# Designing a nanobody against the acetyltransferase YpeA

The surface this nanobody covers on YpeA, a bacterial acetyltransferase, runs from a helix near the N-terminus, across neighboring strands and a short helical turn, to a helix near the C-terminus. All structures here are computed, as is every verdict on whether a mutation helps, harms or leaves binding alone.

Target sequence: MPIREFCMADYTSVLALWQDAGLELNPSDSFEGLQKKLERDPDLFLVVEEDGQILGALLAGYDGRRGWLYHMAIHPFGQGQGWGKRMLEELEARLKAKGCQKLNLLIEPSYTGAQDFFERLGYRCDELIFMEKWLD

Starting nanobody: DVQLVESGGGLVQAGGSLRLSCAASGFSVSDYAMYWGRQAPGKGREWVSGIYRANGELAYASSVKGRFTISRDNAKNTLYLQMNNLKPEDTALYYCARVDFGPLKSTIYWGQGTQVTVSS

Folding the sequences together gives this model.
């Protein structure tokens, strides 16, 4: 199947996909940042590849308490073919095998259609205040 | 007023070459991901080649890699597809596209297409 784990040879293509998709990227998404990510949870960083082209990418993690989906995008020519659902099913199975019972994500309001997509897959939108602080 | 007008299609013998053009108006081609797609008789539309907005990286479908070259001329606001070593299976209506990416859903502005027919 075309779903596999990310490797660093995919970096330029995956970054281009995420950037074009309008995802907010930060220093954790640098070459070195993703290299460190692979040291922790390589099996939770998935791509869809067909004939050498990256058609989708999904970056997630498990902190021992919750799963977290950080970045997910499907190339426009792969959209509408069920790859998003299949990638999430694979991620969910891998998280379950680690003992994870809940997967969380944050959706920027500008990501048109994303909330509906996840709700159709059984995700629930909670009313929470998200707080952040950079620890530079 | 996003408008994409393709040209350069035609009838060509197998092994021959064509260069497709896509004149864009209403936006700058340098500001968006720009793609070529095609639709052969009896098949769905498939992507052929593209230029990513963020880093200008070029992408090609495996069936055309090494034979087709995508490029753009920002001064003329035009996207090109150089097609070499054409095969009968390349016969299709070729479309230029501007793609406004979303992570899971995108808006695609298609041109009307230009016909390429490759005879054996």
């Amino acid at each position: 199947m075309p779903i596999r784990e990310f490797c660093m040879a995919d970096y330029t293509s995956v970054l281009a996909l995420w950037q074009d998709a309008g995802l907010e990227l930060n220093p954790s998404d640098s070459f070195e940042g993703l290299q460190k990510k692979l040291e922790r949870d390589p099996d939770l960083f998935l791509v869809v590849e067909e004939d050498g082209q990256i058609l989708g990418a999904l970056l997630a993690g498990y902190d021992g308490r919750r799963g977290w989906l950080y970045h997910m995008a499907i190339h426009p020519f792969g959209q509408g073919q069920g790859w998003g659902k299949r990638m999430l099913e694979e991620l969910e199975a891998r998280l379950k095998a680690k003992g994870c019972q809940k997967l969380n994500l944050l959706i920027e309001p500008s990501y048109t259609g994303a909330q509906d997509f996840f709700e159709r897959l059984g995700y629930r939108c909670d009313e929470l205040i998200f707080m952040e602080k950079w620890l530079d | 007023d996003v408008q994409l007008v393709e040209s350069g299609g035609g009838l060509v013998q197998a092994g021959g070459s064509l260069r497709l053009s896509c004149a864009a108006s209403g936006f700058s081609v340098s500001d968006y991901a720009m793609y070529w797609g095609r639709q052969a008789p009896g098949k769905g539309r498939e992507w052929v080649s593209g230029i990513y907005r963020a880093n200008g990286e070029l992408a090609y479908a495996s069936s055309v890699k090494g034979r087709f070259t995508i490029s753009r001329d920002n001064a003329k606001n035009t996207l090109y597809l150089q097609m070499n070593n054409l095969k009968p299976e390349d016969t299709a209506l070729y479309y230029c596209a501007r793609v406004d990416f979303g992570p899971l859903k995108s808006t695609i502005y298609w041109g009307q297409g230009t016909q390429v027919t490759v005879s054996s």

Numbering is sequential along each chain and follows no antibody scheme. Each candidate mutates the running best, which is initially the starting nanobody.

## 1. Position 59

What does mutating alanine 59 to isoleucine, in CDR2, do?

Result: The candidate outperforms the start in silico and becomes the running best. Ala59 only grazes the target's Gln53, whereas Ile59 rests against Gln53, His75 and Phe77, so the larger hydrophobic side chain probably fills spare room. The binder's Arg53 also gains a salt bridge to target Asp20, while framework Trp47 and Trp110 lose contact with target Gln53 and Phe77, respectively.

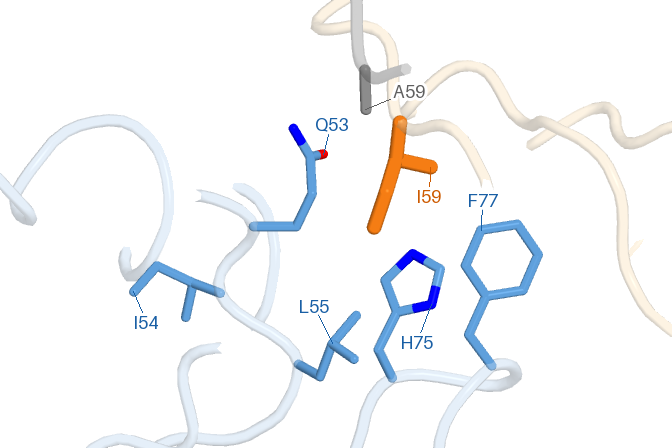
Alanine 59 to isoleucine, with the old side chain gray, the new one orange, and target residues including Gln53, His75 and Phe77 blue. In every panel, a dashed line is a polar contact in that particular model; the text goes by what most predictions agree on, which may be fewer bonds.

## 2. Positions 35 and 103

How does the binder fare with tyrosine 35 to lysine in CDR1 and proline 103 to serine in CDR3?

Result: It is far inferior by the score, and neither mutation is kept. Tyr35 hydrogen-bonds to target His75 and lies against Phe77. Pro103 nestles among target Leu23, Ala73 and Tyr111, with a backbone hydrogen bond to Ile74. The variant has no reliable modelled placement; losing the packing of either ring could be responsible.

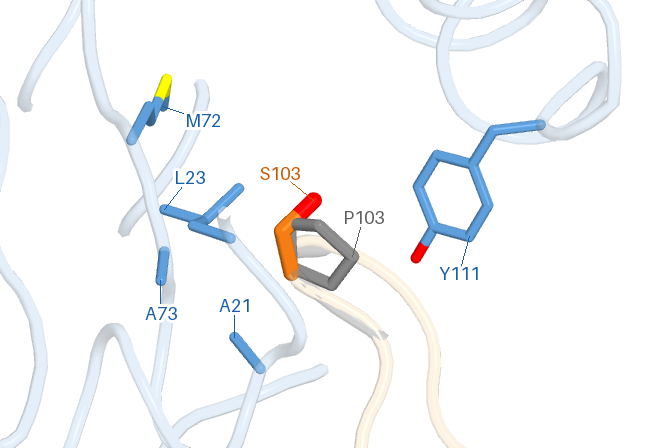
Proline 103 to serine, beside target Leu23, Ala73 and Tyr111.

## 3. Position 57

What follows from glutamate 57 to tyrosine in CDR2?

Result: The predicted effect is neutral, so Glu57 stays. Both side chains touch and hydrogen-bond to target Ser13, and tyrosine also reaches Thr12. Elsewhere, the binder's Pro103 gains contact with target Ala21, while its Arg53 loses the salt bridge. Keeping the bond to Ser13 may matter more here than charge or size.

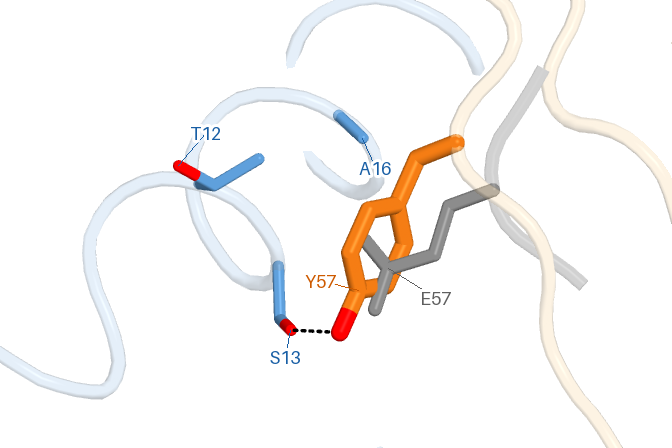
Glutamate 57 to tyrosine, near target Thr12, Ser13 and Ala16.

## 4. Positions 35 and 52

What happens when tyrosine 35 to arginine in CDR1 accompanies tyrosine 52 to tryptophan in CDR2?

Result: The pair underperforms badly in silico and is dropped. In the running best, both tyrosines meet target His75, and Tyr52 also covers Ala16, Leu17 and Asp20 on the target's first helix. The variant cannot be placed with confidence. A charge at 35 or a wider ring at 52 may fit poorly here.

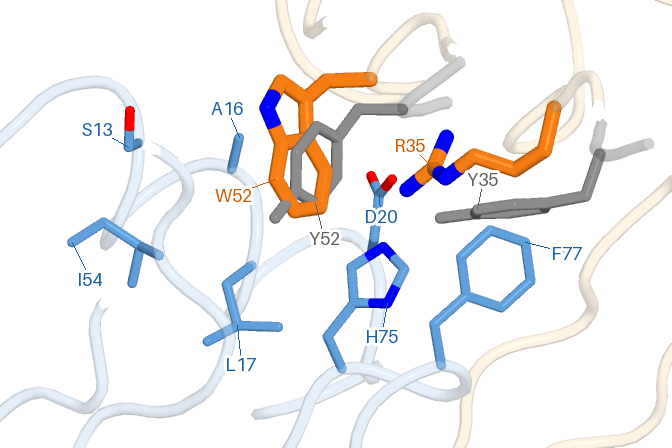
Tyrosine 35 to arginine and tyrosine 52 to tryptophan, with target Ala16, Leu17, Asp20 and His75.

## 5. Positions 33 and 50

What is the effect of alanine 33 to serine in CDR1 with glycine 50 to serine in CDR2?

Result: The predicted effect is positive, and both serines join the running best. Ala33 hardly reaches target Asp20, and Gly50 has no lasting contact. Now Ser33 hydrogen-bonds to Asp20 and Ser50 to target His75. The binder's Tyr35, Trp47 and Phe101 gain packing, although its Arg53 loses the salt bridge. Small hydroxyl groups seem to satisfy these polar partners without crowding, but neither serine can be credited alone.

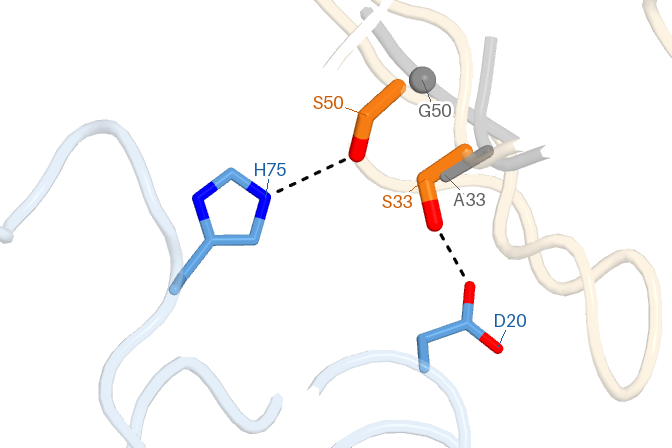
Alanine 33 to serine and glycine 50 to serine, with target Asp20 and His75.

## 6. Position 58

What does leucine 58 to glycine, in CDR2, bring?

Result: By the score, this candidate is far inferior, and Leu58 remains. Leucine merely brushes target Gln53, glycine makes no persistent contact, and the binder's Glu57 stops packing against target Ser13. These small losses do not explain so large a drop. Glycine's flexibility may loosen this stretch of CDR2.

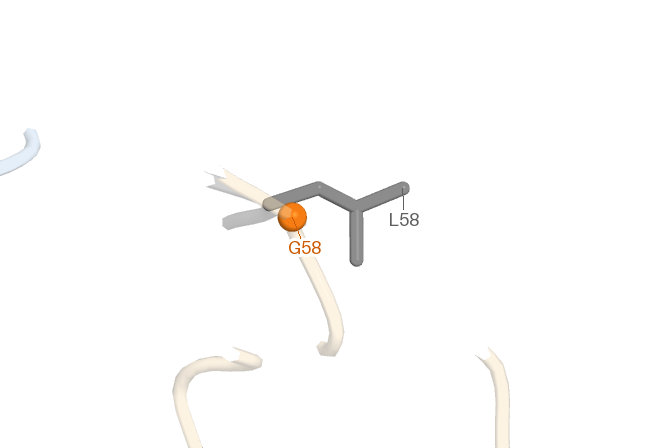
Leucine 58 to glycine, with the old binder laid onto the new pose and no target residue near enough to draw.

## 7. Position 104

How does leucine 104 to glutamate, in CDR3, affect the design?

Result: The predicted effect is strongly negative, so leucine is retained. Leu104 sits in a hydrophobic patch formed by target Met72, Ala114, Phe117 and Phe118. The variant yields no trustworthy complex, plausibly because a carboxylate would have to shed water there with no opposite charge to compensate.

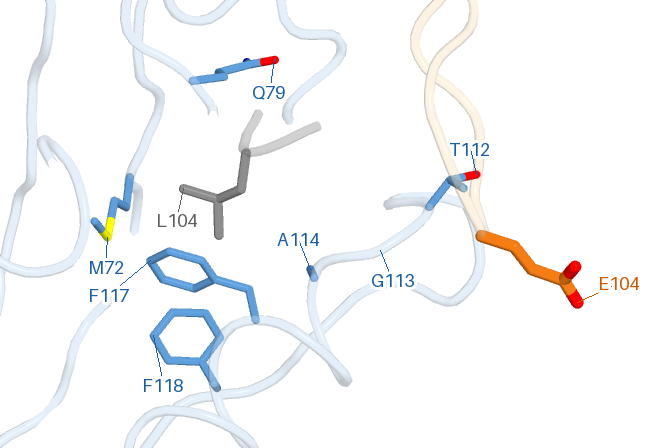
Leucine 104 to glutamate, laid onto the earlier design's pose, among target Met72, Ala114, Phe117 and Phe118.

## 8. Positions 33 and 101

What comes of serine 33 to lysine in CDR1 plus phenylalanine 101 to tyrosine in CDR3?

Result: In silico the candidate underperforms by a wide margin and is set aside. Ser33 hydrogen-bonds to target Asp20, while Phe101 fits between the target's first helix and its Ile74, His75 and Pro76. No dependable structure emerges for the variant. Lysine could in principle pair with Asp20, but its length, or tyrosine's extra hydroxyl, may overfill the site.

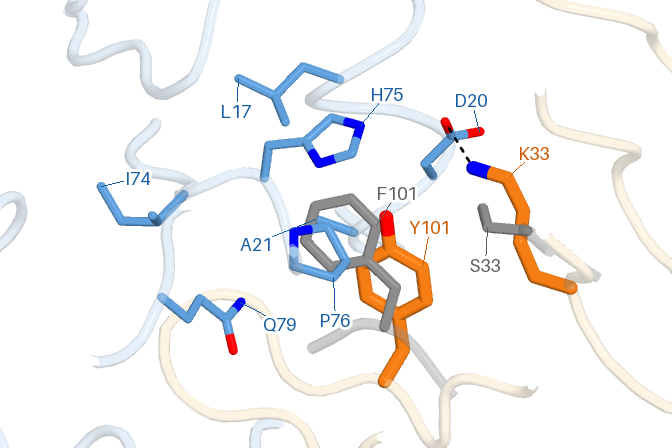
Serine 33 to lysine and phenylalanine 101 to tyrosine, near target Leu17, Asp20, Ile74 and His75.

## 9. Positions 101 and 105

How do phenylalanine 101 to methionine and lysine 105 to arginine, both in CDR3, play out?

Result: The candidate is superior by the score, and both mutations carry forward. Met101 keeps the contacts with target Asp20, Ala21 and Pro76 but gives up Leu17, Ile74 and His75. Lys105 leans on target Gly113, whereas Arg105 only skims Gln79, Thr112, Gly113 and Asp116. The binder's Ala54 gains packing, and its Trp47 and Ser106 lose some. The contacts do not account for the gain, though flexible methionine may fit with less strain.

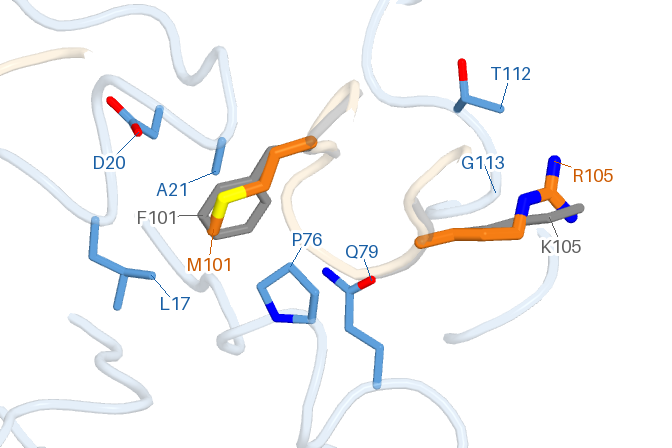
Phenylalanine 101 to methionine and lysine 105 to arginine, with target Asp20, Ala21, Pro76 and Gly113.

## 10. Positions 54 and 106

What about alanine 54 to tryptophan in CDR2 with serine 106 to asparagine in CDR3?

Result: The predicted effect is large and negative, and both are discarded. Trp54 keeps alanine's backbone hydrogen bond to target Asp20 and adds a bond to the Gln19 backbone, but positions 54 and 55 both lose contact with target Ala16. Asn106 preserves serine's bonds to target Gln79 and also touches Pro76. New contacts thus need not mean a better design; tryptophan's bulk may disturb the seating of CDR2.

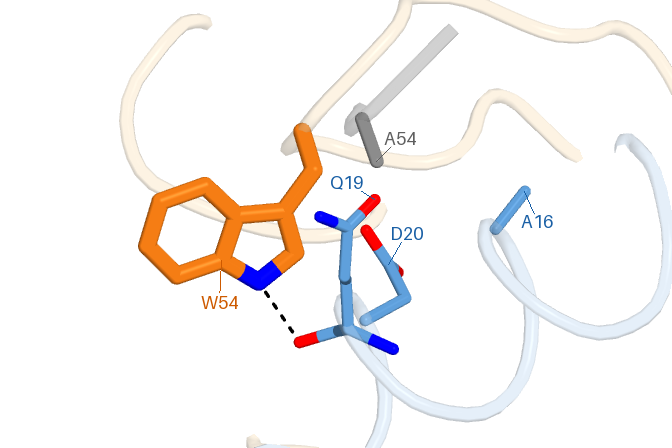
Alanine 54 to tryptophan, beside target Ala16, Gln19 and Asp20.

## 11. Positions 35 and 99

Where do tyrosine 35 to threonine in CDR1 and valine 99 to arginine in CDR3 lead?

Result: This candidate greatly underperforms in silico, leaving the running best unchanged. Tyr35 and Val99 both press against target Pro76, and Tyr35 hydrogen-bonds to target His75. The variant's position on the target is uncertain. Threonine is probably too short to replace tyrosine, and arginine may be too long and polar for valine's space.

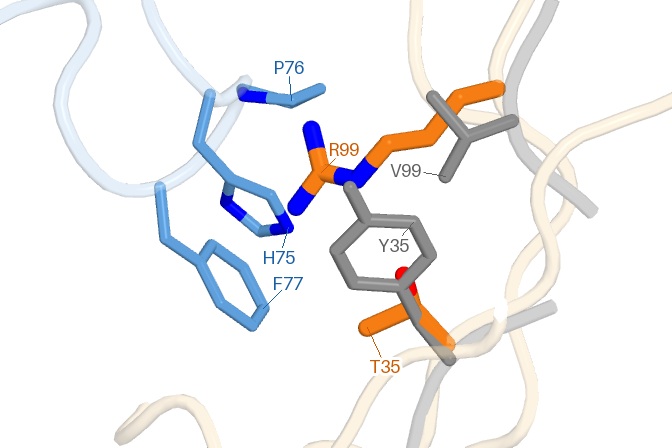
Tyrosine 35 to threonine and valine 99 to arginine, with target His75, Pro76 and Phe77.

## 12. Positions 54 and 58

How does the design respond to alanine 54 to proline and leucine 58 to tyrosine in CDR2?

Result: It is much inferior by the score and is not adopted. Neither new residue holds a steady contact with the target. Proline lacks the backbone NH that can donate a hydrogen bond to target Asp20, and alanine's packing against Ala16 and Gln19 disappears too. The binder's Arg53 loses its backbone bond to Asp20 and Ser50 its bond to target His75, suggesting a displaced loop. Binder Arg105 also approaches the like-charged target Arg120.

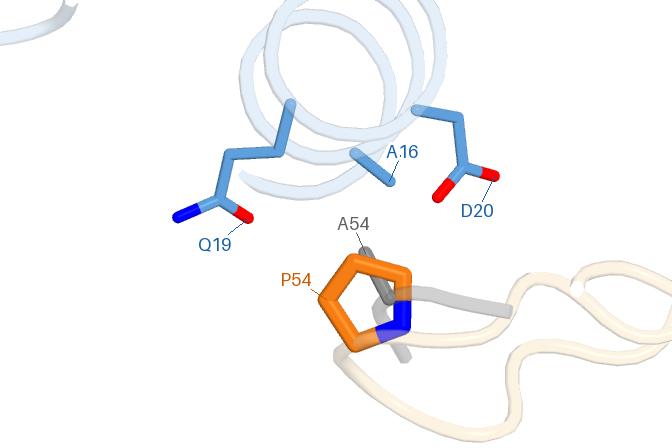
Alanine 54 to proline, near target Ala16, Gln19 and Asp20.

## 13. Positions 59 and 101

What happens with isoleucine 59 to alanine in CDR2 and methionine 101 to phenylalanine in CDR3, both starting residues?

Result: The combination has a strongly negative predicted effect, so Ile59 and Met101 stay. Phe101 regains target Leu17, Ile74 and His75, but Ala59 no longer reaches target Gln53. Along CDR2, Ser50, Tyr52 and Ala54 lose contacts with target His75, Leu17 and Ala16, respectively. The ring's broader contact apparently cannot offset these losses, which either mutation might cause.

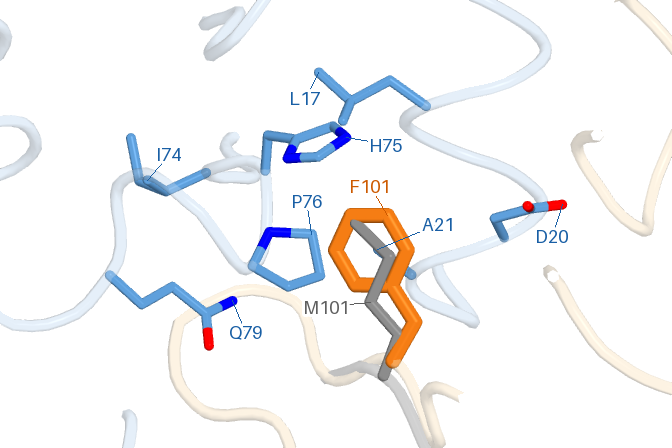
Methionine 101 to phenylalanine, among target Leu17, Asp20, Ile74, His75 and Pro76.

## 14. Positions 50 and 106

What do serine 50 to glutamate in CDR2 and serine 106 to arginine in CDR3 do together?

Result: They underperform severely in silico, and both serines remain. Ser50 hydrogen-bonds to target His75 and Ser106 to target Gln79. Modelling finds no convincing arrangement for the variant. One or both sites may lack room for a long, charged side chain.

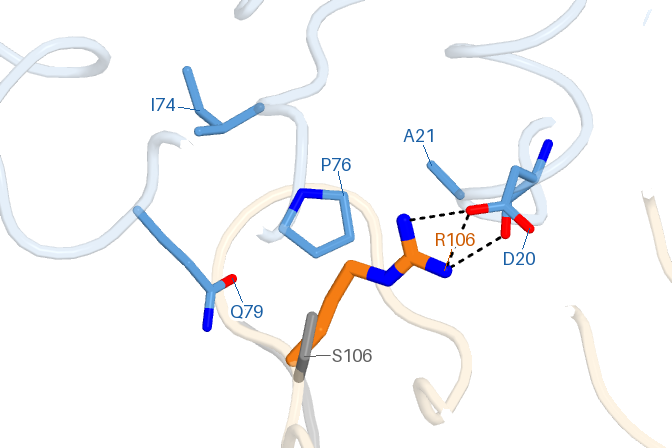
Serine 106 to arginine, with target Asp20, Pro76 and Gln79.

## 15. Positions 53 and 59

What is the outcome of arginine 53 to glycine with isoleucine 59 to alanine, both in CDR2?

Result: The candidate is far inferior by the score and is not kept. Gly53 retains the backbone bond to target Asp20 but loses arginine's packing there and its bonds to the backbone of Gln19 and Asp20. Ala59 again lets go of target Gln53. As in candidate 13, binder Ser50 and Tyr52 lose contacts, hinting that Ile59 helps seat CDR2. Added packing by binder Trp47, Ser106 and Trp110 does not compensate.

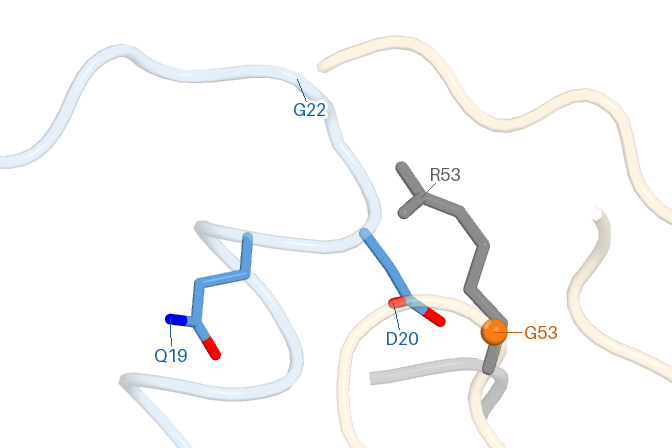
Arginine 53 to glycine, beside target Gln19, Asp20 and Gly22.

## The overall best design

Candidate 9 is the overall best, far superior to the start by the score. Its new residues are Ser33, Ser50, Ile59, Met101 and Arg105, and its interface is predicted with confidence.

Final nanobody: DVQLVESGGGLVQAGGSLRLSCAASGFSVSDYSMYWGRQAPGKGREWVSSIYRANGELIYASSVKGRFTISRDNAKNTLYLQMNNLKPEDTALYYCARVDMGPLRSTIYWGQGTQVTVSS

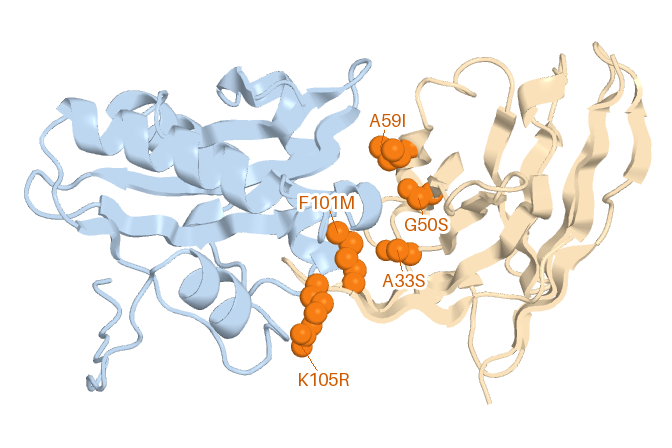
The whole final complex, with the target pale blue, the binder pale orange and side chains that differ from the start as orange spheres.

## What YpeA wants from a binder

The predictions favor closely fitted hydrogen bonds to target Asp20 and His75. The binder supplies these through small hydroxyl side chains at 33 and 50, tyrosine at 35, arginine at 53 and the backbone of a small residue at 54. Its Ser106 bonds to target Gln79, and either glutamate or tyrosine at 57 serves target Ser13.

For packing, they favor the binder's Tyr52 on the first helix, Ile59 by target Gln53, Val99 and Met101 by Pro76, Pro103 by Leu23 and Tyr111, and Leu104 in the patch around Phe117. Single mutations support the hydrophobic side chains at 58, 59 and 104; most other preferences rest on paired changes.

The predictions argue most directly against glutamate at 104 and glycine at 58. Less certainly, they disfavor replacing Tyr35, putting proline or tryptophan at 54, and introducing long, charged side chains at 33, 50, 99 or 106.